User: How can a binder grip a helical surface where aromatic rings lie among charged and polar side chains? My target is ribosome-associated inhibitor A from Vibrio.

Target sequence: MKLNITGKNIDVTSAIRNHIESKFKKLEKWQVDLISCQATFSEEPNKQKKFEASIRVPKGQLTASAVHEDLYVAINEVEQKLGRQLNKYSHKHEAKRGVTPIPLEEE

Starting minibinder: NRVRAEGEAKLKKIEPDLSPATIKVIEDDIDEVAAEAEEAAAAVGPGSPEAIEEIYERNIELLDYLIDSNVDVDKAIKAERAS

In silico complex, binder last:
């Protein structure tokens, strides 16, 4: 998996990079091919930090973002959102064979 | 609901070490994931017990992942305070 981390007005330290890599490695547990990941930090005017990430997967792309004063909390929220999406993605592709498509109720 | 039972059991074991805000987040996650699993199992229907079991197993894994993630953040905040 290729992981790009960009900080627009924030220094991406080795500790932050290692933390993101460790968190995103846990996403591999869903057994989805994670082709590439683009992650961006940006600083908001009121001491808020925005973390945004996009993961390219077969037949799609998953995106999540979060804003928080604490950088580690923002990273954690994004990873959780992506983990939820990957869990659902894995379910839909496993159910693709031999199961009638579920009627139209998205939650 | 097995998803809810597993999540609540895990939270009960670690709850004394967690801040109230983190506990609330975990409780909300338990409710949300359990409801989604029940809804997905209902959509598959009773004719596929293996698919239903897989749905519950995968959602238990998701919930376990989410709880561990929130514990990790809670520990990091406490470590900063102790220094």
């Amino acid at each position: 998996m290729k992981l790009n981390i960009t900080g627009k007005n924030i220094d991406v330290t080795s500790a932050i990079r290692n933390h993101i890599e460790s968190k995103f490695k846990k996403l591999e547990k869903w057994q989805v091919d994670l082709i590439s990941c683009q992650a961006t930090f940006s600083e908001e005017p009121n001491k808020q930090k925005k973390f945004e990430a996009s993961i390219r997967v077969p037949k799609g792309q998953l995106t999540a973002s979060a804003v928080h004063e604490d950088l580690y909390v923002a990273i954690n929220e994004v990873e959780q959102k992506l983990g939820r999406q990957l869990n659902k993605y894995s379910h839909k592709h496993e159910a693709k064979r031999g199961v009638t498509p579920i009627p139209l109720e998205e939650e | 609901n097995r998803v809810r039972a597993e999540g609540e059991a895990k939270l009960k074991k670690i709850e004394p070490d967690l801040s109230p805000a983190t506990i609330k987040v975990i409780e909300d996650d338990i409710d949300e994931v359990a409801a989604e699993a029940e809804e997905a199992a209902a959509a598959v229907g009773p004719g596929s017990p293996e698919a239903i079991e897989e749905i519950y197993e995968r959602n238990i894994e998701l919930l376990d992942y989410l709880i561990d993630s929130n514990v990790d953040v809670d520990k990091a905040i406490k470590a900063e305070r102790a220094s």

Model: It has to cover the nonpolar patches while leaving polar groups with partners or access to water. The structures and binding effects here all come from a prediction model, so they are plausible estimates and not measurements.

The binder starts with its third helix along the site. Its Leu62 and Tyr65 meet target Trp30, Leu66 rests on target Gln80, and Val73 touches target Asn76. From its second helix, Asp29 and Glu32 form salt bridges with target Arg84.

User: What does mutating binder glutamate 80 to aspartate do?

Model: It is predicted to be neutral. Neither acid holds a steady target contact from this position late in the third helix, so the starting design remains the parent sequence.

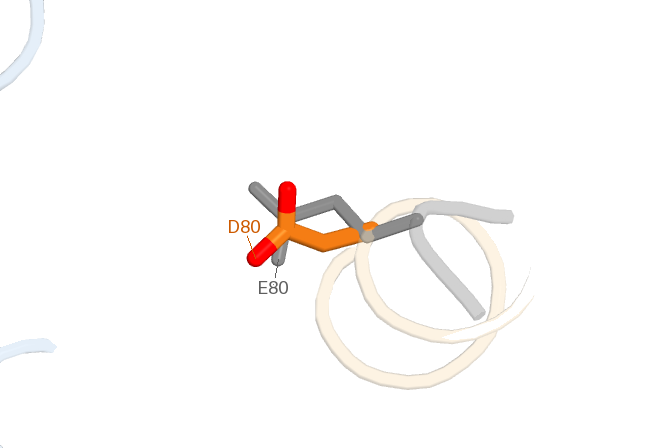
Glutamate 80 to aspartate, with the old side chain gray and the new orange; target residues, blue in close-ups, are too distant to appear. Each close-up shows one of several predicted models, with close polar atoms joined by dashes; some don't hold up in repeat predictions, and the text doesn't count them.

User: And glutamate 53 to aspartate?

Model: The modelled interaction is essentially unchanged, and the mutation is dropped. This third-helix position has no lasting target contact either way, though binder Asp29 loses its bridge to target Arg84.

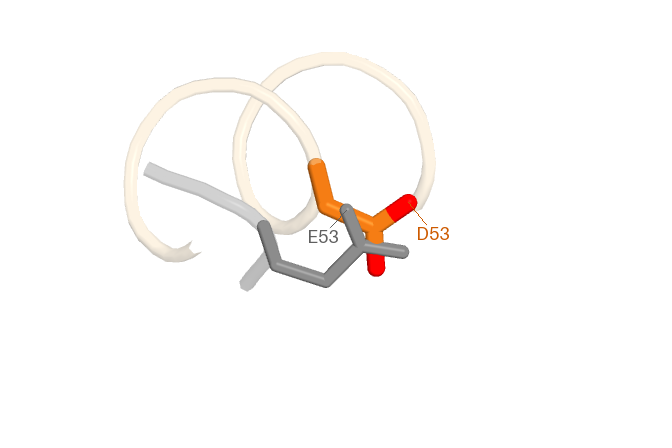
Glutamate 53 to aspartate, with no target residue near enough to draw.

User: What about aspartate 29 to tyrosine, glutamate 54 to histidine and valine 73 to leucine?

Model: Together they are predicted to be neutral, so the parent sequence stays. Tyr29 trades the bridge to target Arg84 for a hydrogen bond and packing with target Gln80. His54 removes an acid near target Glu94, and Leu73 reaches target Val73 as well as Asn76. Gains and losses may cancel.

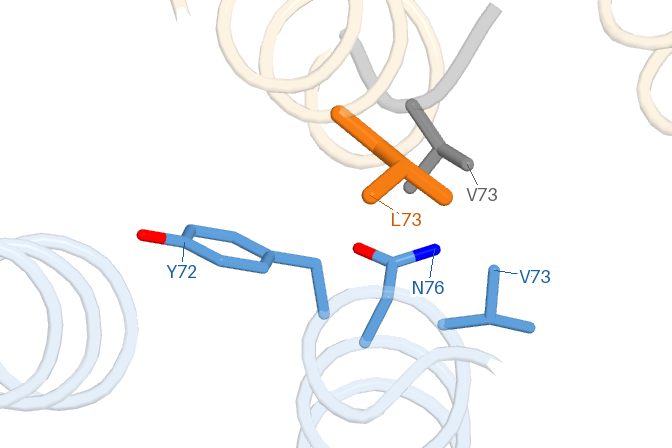
Valine 73 to leucine, beside target Tyr72, Val73 and Asn76.

User: How do leucine 62 to histidine and tyrosine 65 to valine fare?

Model: They give a poorer predicted binder and are discarded. The original pair covers target Trp30 and its neighbours, whereas the variant cannot be placed reliably. A more polar residue at 62 and a smaller one at 65 may cover that patch less well.

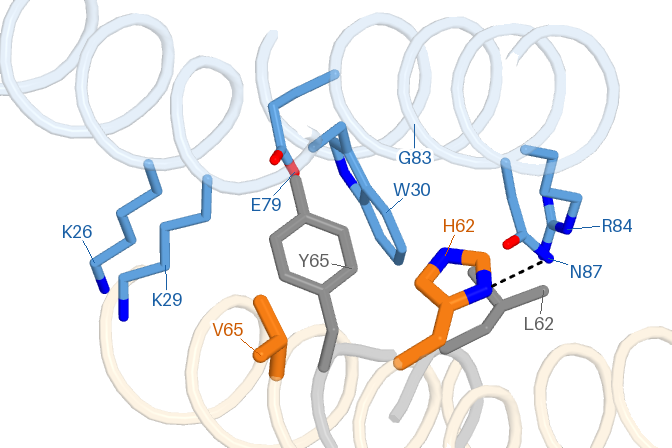
Leucine 62 to histidine and tyrosine 65 to valine, near target Trp30, Glu79 and Arg84.

User: And tyrosine 65 to phenylalanine alone?

Model: The modelled interaction gets stronger, and this becomes the parent sequence. Without its hydroxyl, the ring gives up a hydrogen bond to target Glu79. It still lies against target Lys29, Trp30 and Glu79, and exchanges Lys26 for Leu27 and Gly83. A wholly nonpolar ring probably settles better between these target helices.

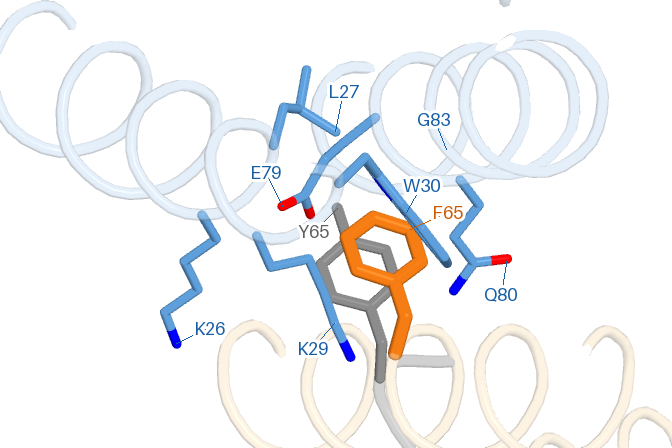
Tyrosine 65 to phenylalanine, among target Leu27, Trp30, Glu79 and Gly83.

User: What happens with glutamate 61 to glycine?

Model: Predicted binding stays level, so the parent sequence is retained. Side-chain contact with target Trp30 gives way to a backbone hydrogen bond with target Lys29, perhaps an even trade.

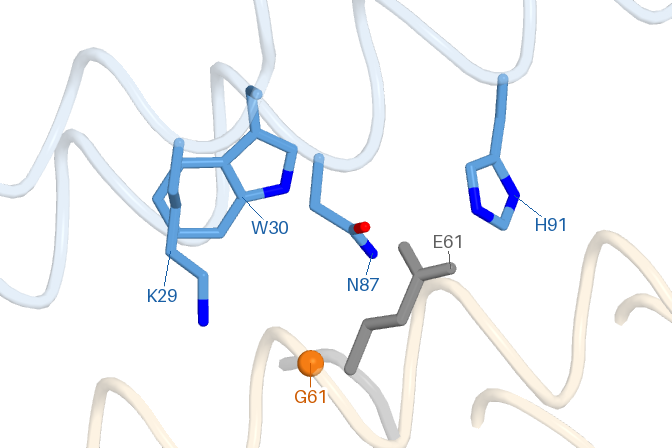
Glutamate 61 to glycine, near target Lys29 and Trp30.

User: Suppose a trial combines leucine 62 to tyrosine, serine 69 to glutamine and isoleucine 77 to histidine?

Model: That is predicted to be strongly deleterious and is rejected. In the parent sequence, Leu62 lies against target Arg84 and Asn87, Ser69 hydrogen bonds to target Lys23, Asn76 and Glu79, and Ile77 grazes target Asp70. Glutamine may be too long for serine's polar network, but the variant has no dependable pose and no single mutation can be blamed.

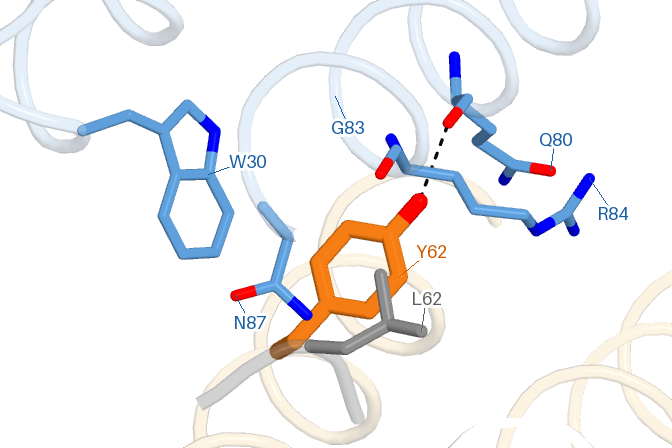
Leucine 62 to tyrosine, near target Trp30, Arg84 and Asn87.

User: What about aspartate 29 to glutamine with valine 73 to serine?

Model: This is a better predicted binder, and both mutations carry forward. Gln29 hydrogen bonds to target Gln80, which aspartate only brushes, plausibly because the amide reaches farther. Ser73 keeps contact with target Asn76 but releases target Tyr72 and Val73. Its small size may help binder Ala76 reach target His19, although binder Asp72 loses a bridge to target Lys23. Either mutation could supply the gain.

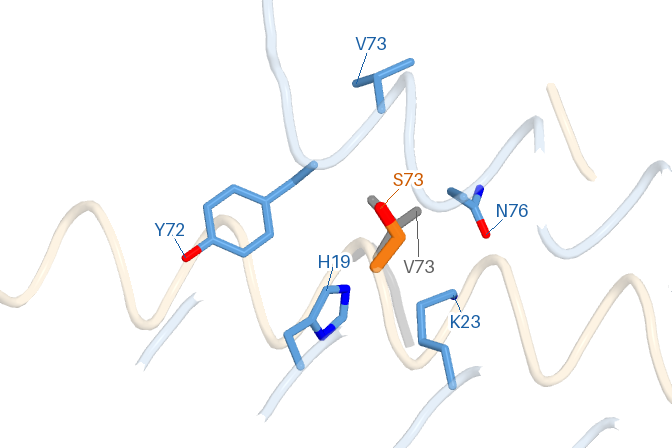
Valine 73 to serine, with target His19, Tyr72 and Asn76.

User: And glutamate 61 to asparagine?

Model: The prediction is neutral, leaving the parent sequence in place. Asn61 gives up target Trp30 and only skims Lys29, suggesting that the glutamate's packing is dispensable.

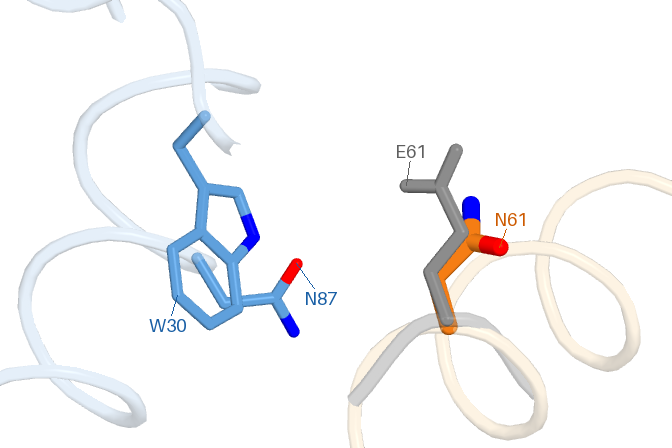
Glutamate 61 to asparagine, near target Trp30 and Asn87.

User: What does leucine 66 to valine do?

Model: The modelled interaction gets much weaker, so leucine stays. Leu66 presses against target Gln80 and hydrogen bonds to it through the backbone, while valine hardly reaches it. Binder Gln29 also loses its hydrogen bond to that residue, and Ser69 its packing. Shorter, branched near the backbone and less suited to helices, valine may unsettle the whole cluster.

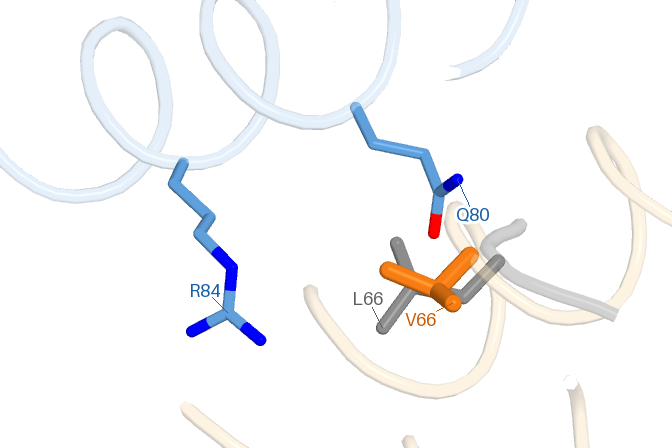
Leucine 66 to valine, beside target Gln80 and Arg84.

User: And serine 48 to asparagine?

Model: It makes no appreciable difference to predicted binding and is not kept. Neither residue engages the target consistently from this binder loop.

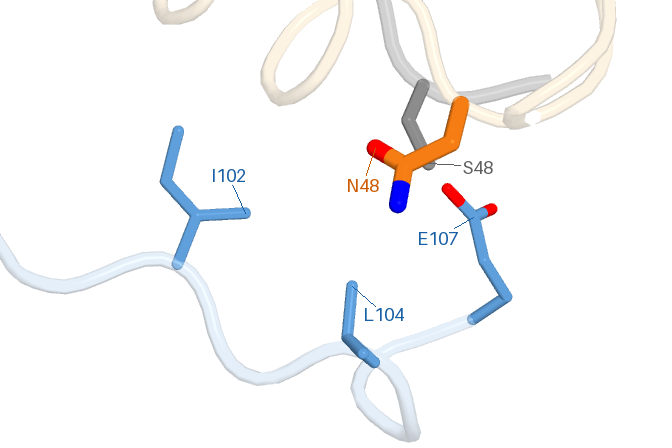
Serine 48 to asparagine, with target Ile102, Leu104 and Glu107.

User: How about glutamate 54 to glutamine, glutamate 61 to glutamine and leucine 62 to tryptophan?

Model: The modelled interaction holds steady, as does the parent sequence. Trp62 adds target Trp30 and Gly83 to leucine's contacts, while both glutamines touch the target only lightly. Binder Arg58 gains a bridge to target Glu94 but leaves Asn87, and binder Glu32 loses its bridge to target Arg84. A large ring apparently fits at 62, without net benefit in this combination.

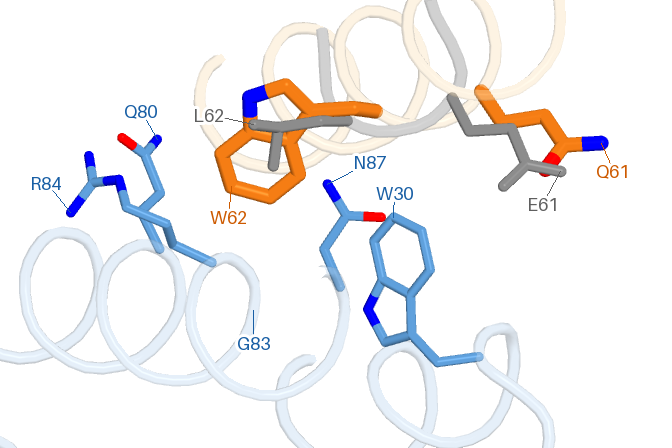
Leucine 62 to tryptophan and glutamate 61 to glutamine, near target Trp30, Arg84 and Asn87.

User: What of glutamate 57 to aspartate, glutamate 61 to glycine and glutamate 80 to aspartate?

Model: The set is predicted to be beneficial and becomes the parent sequence. Gly61 again swaps target Trp30 for a backbone hydrogen bond to target Lys29. Asp80 stays against target Tyr72 without glutamate's hydrogen bond, and position 57 has no stable contact before or after. These contacts do not explain the gain, and the mutations at 61 and 80 are each neutral in earlier backgrounds.

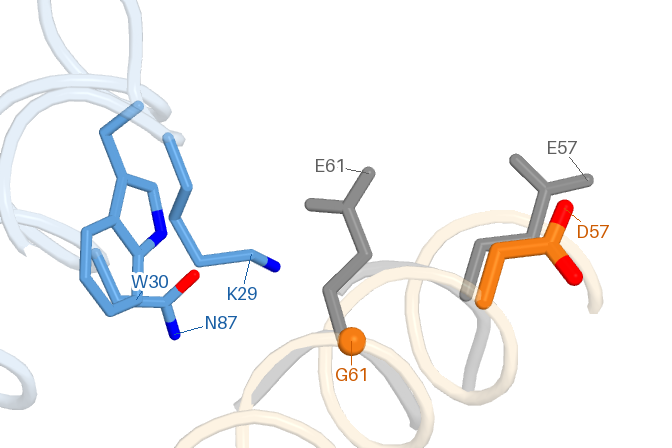
Glutamate 61 to glycine and glutamate 57 to aspartate, with target Lys29, Trp30 and Asn87.

User: And glutamine 29 to aspartate, serine 73 to alanine and aspartate 80 to glutamate?

Model: The result is a far poorer predicted binder, which is set aside. Asp29 bridges to target Arg84 in place of bonding to Gln80, and binder Leu66 also loses its hydrogen bond to that glutamine. Ala73 still meets target Asn76, while Glu80 moves from target Tyr72 toward Asp70. Both the lost bonds and repulsion between acids could contribute.

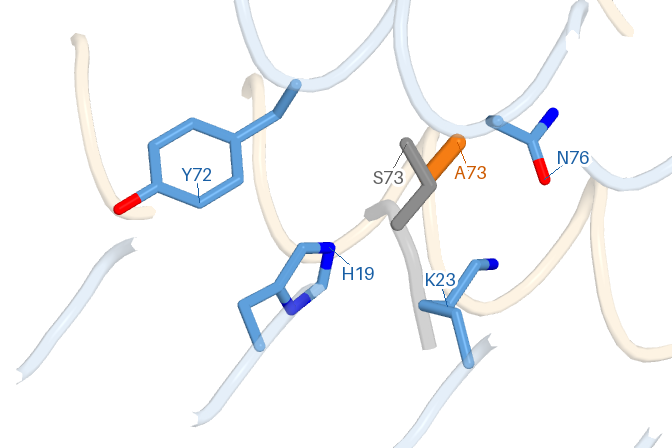
Serine 73 to alanine, near target Lys23, Tyr72 and Asn76.

User: What follows from glutamine 29 to glutamate, glutamate 36 to arginine and isoleucine 77 to lysine?

Model: The modelled interaction becomes far weaker, and none is kept. Glu29 exchanges the bond to target Gln80 for a bridge to Arg84, and Lys77 pairs with target Asp70 while staying on Tyr72. However, Arg36 puts positive charge near target Arg84 and Lys88, where glutamate makes only glancing contact. That repulsion or the lost hydrogen bond may outweigh the new bridges.

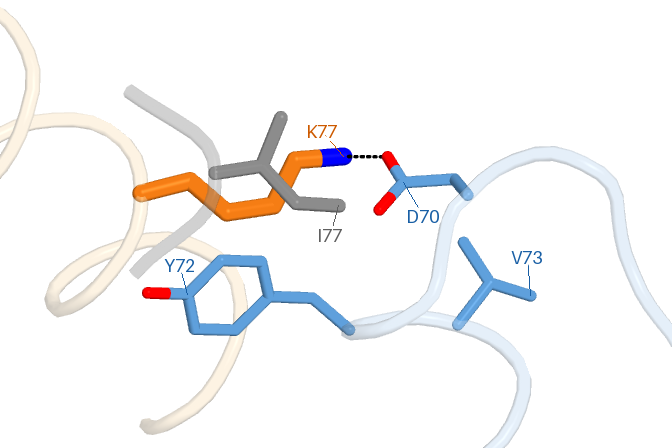
Isoleucine 77 to lysine, beside target Asp70, Tyr72 and Val73.

User: And glutamate 32 to proline with leucine 66 to phenylalanine?

Model: The pair is predicted to be deleterious and is dropped. Phe66 preserves leucine's contacts with target Gln80 and adds Arg84. Pro32 loses the bridge to that arginine, though binder Glu36 forms one. Proline may distort the second helix, but its effect cannot be separated from the ring's.

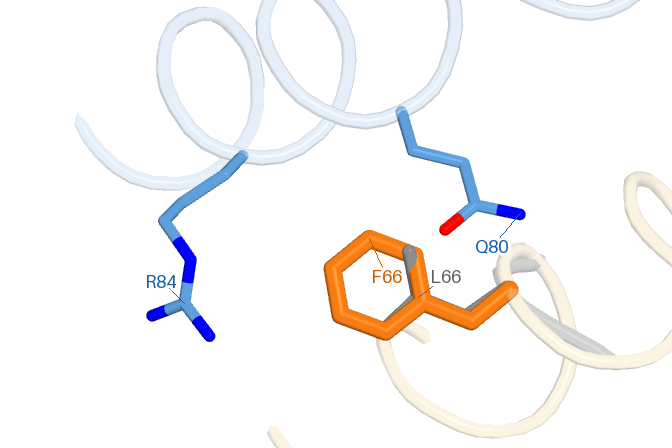
Leucine 66 to phenylalanine, beside target Gln80 and Arg84.

User: Which design comes out best, and what does this target want?

Model: The best is a far better predicted binder than the start, with a confidently modelled interface. It carries Gln29, Asp57, Gly61, Phe65, Ser73 and Asp80.

Final sequence: NRVRAEGEAKLKKIEPDLSPATIKVIEDQIDEVAAEAEEAAAAVGPGSPEAIEEIYDRNIGLLDFLIDSNVDSDKAIKADRAS

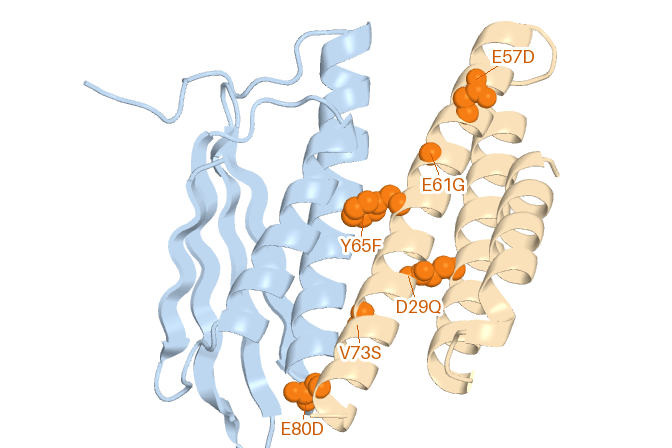
The final complex, with the target pale blue, the binder pale orange and side chains that differ from the start as orange spheres.

The predictions favor a helix with a nonpolar centre: phenylalanine at 65 against target Leu27, Trp30 and Gly83, and leucine at 66 on target Gln80. Single mutations support both choices. Leucine at 62 covers target Arg84 and Asn87, and tryptophan appears tolerated there.

Around that centre, they favor neutral polar side chains, with binder Gln29 and Asn70 bonding to target Gln80, Ser69 bonding to target Glu79, and Ser73 against target Asn76. Binder Glu32 pairs with target Arg84, while Ala76, Ile77 and Asp80 cover target Tyr72. These preferences are less certain, resting on contacts and combined mutations.

The predictions argue against valine at 66 and, more tentatively, against valine at 65, proline at 32, positive charge at 36, or trading the hydrogen bond to target Gln80 for a salt bridge.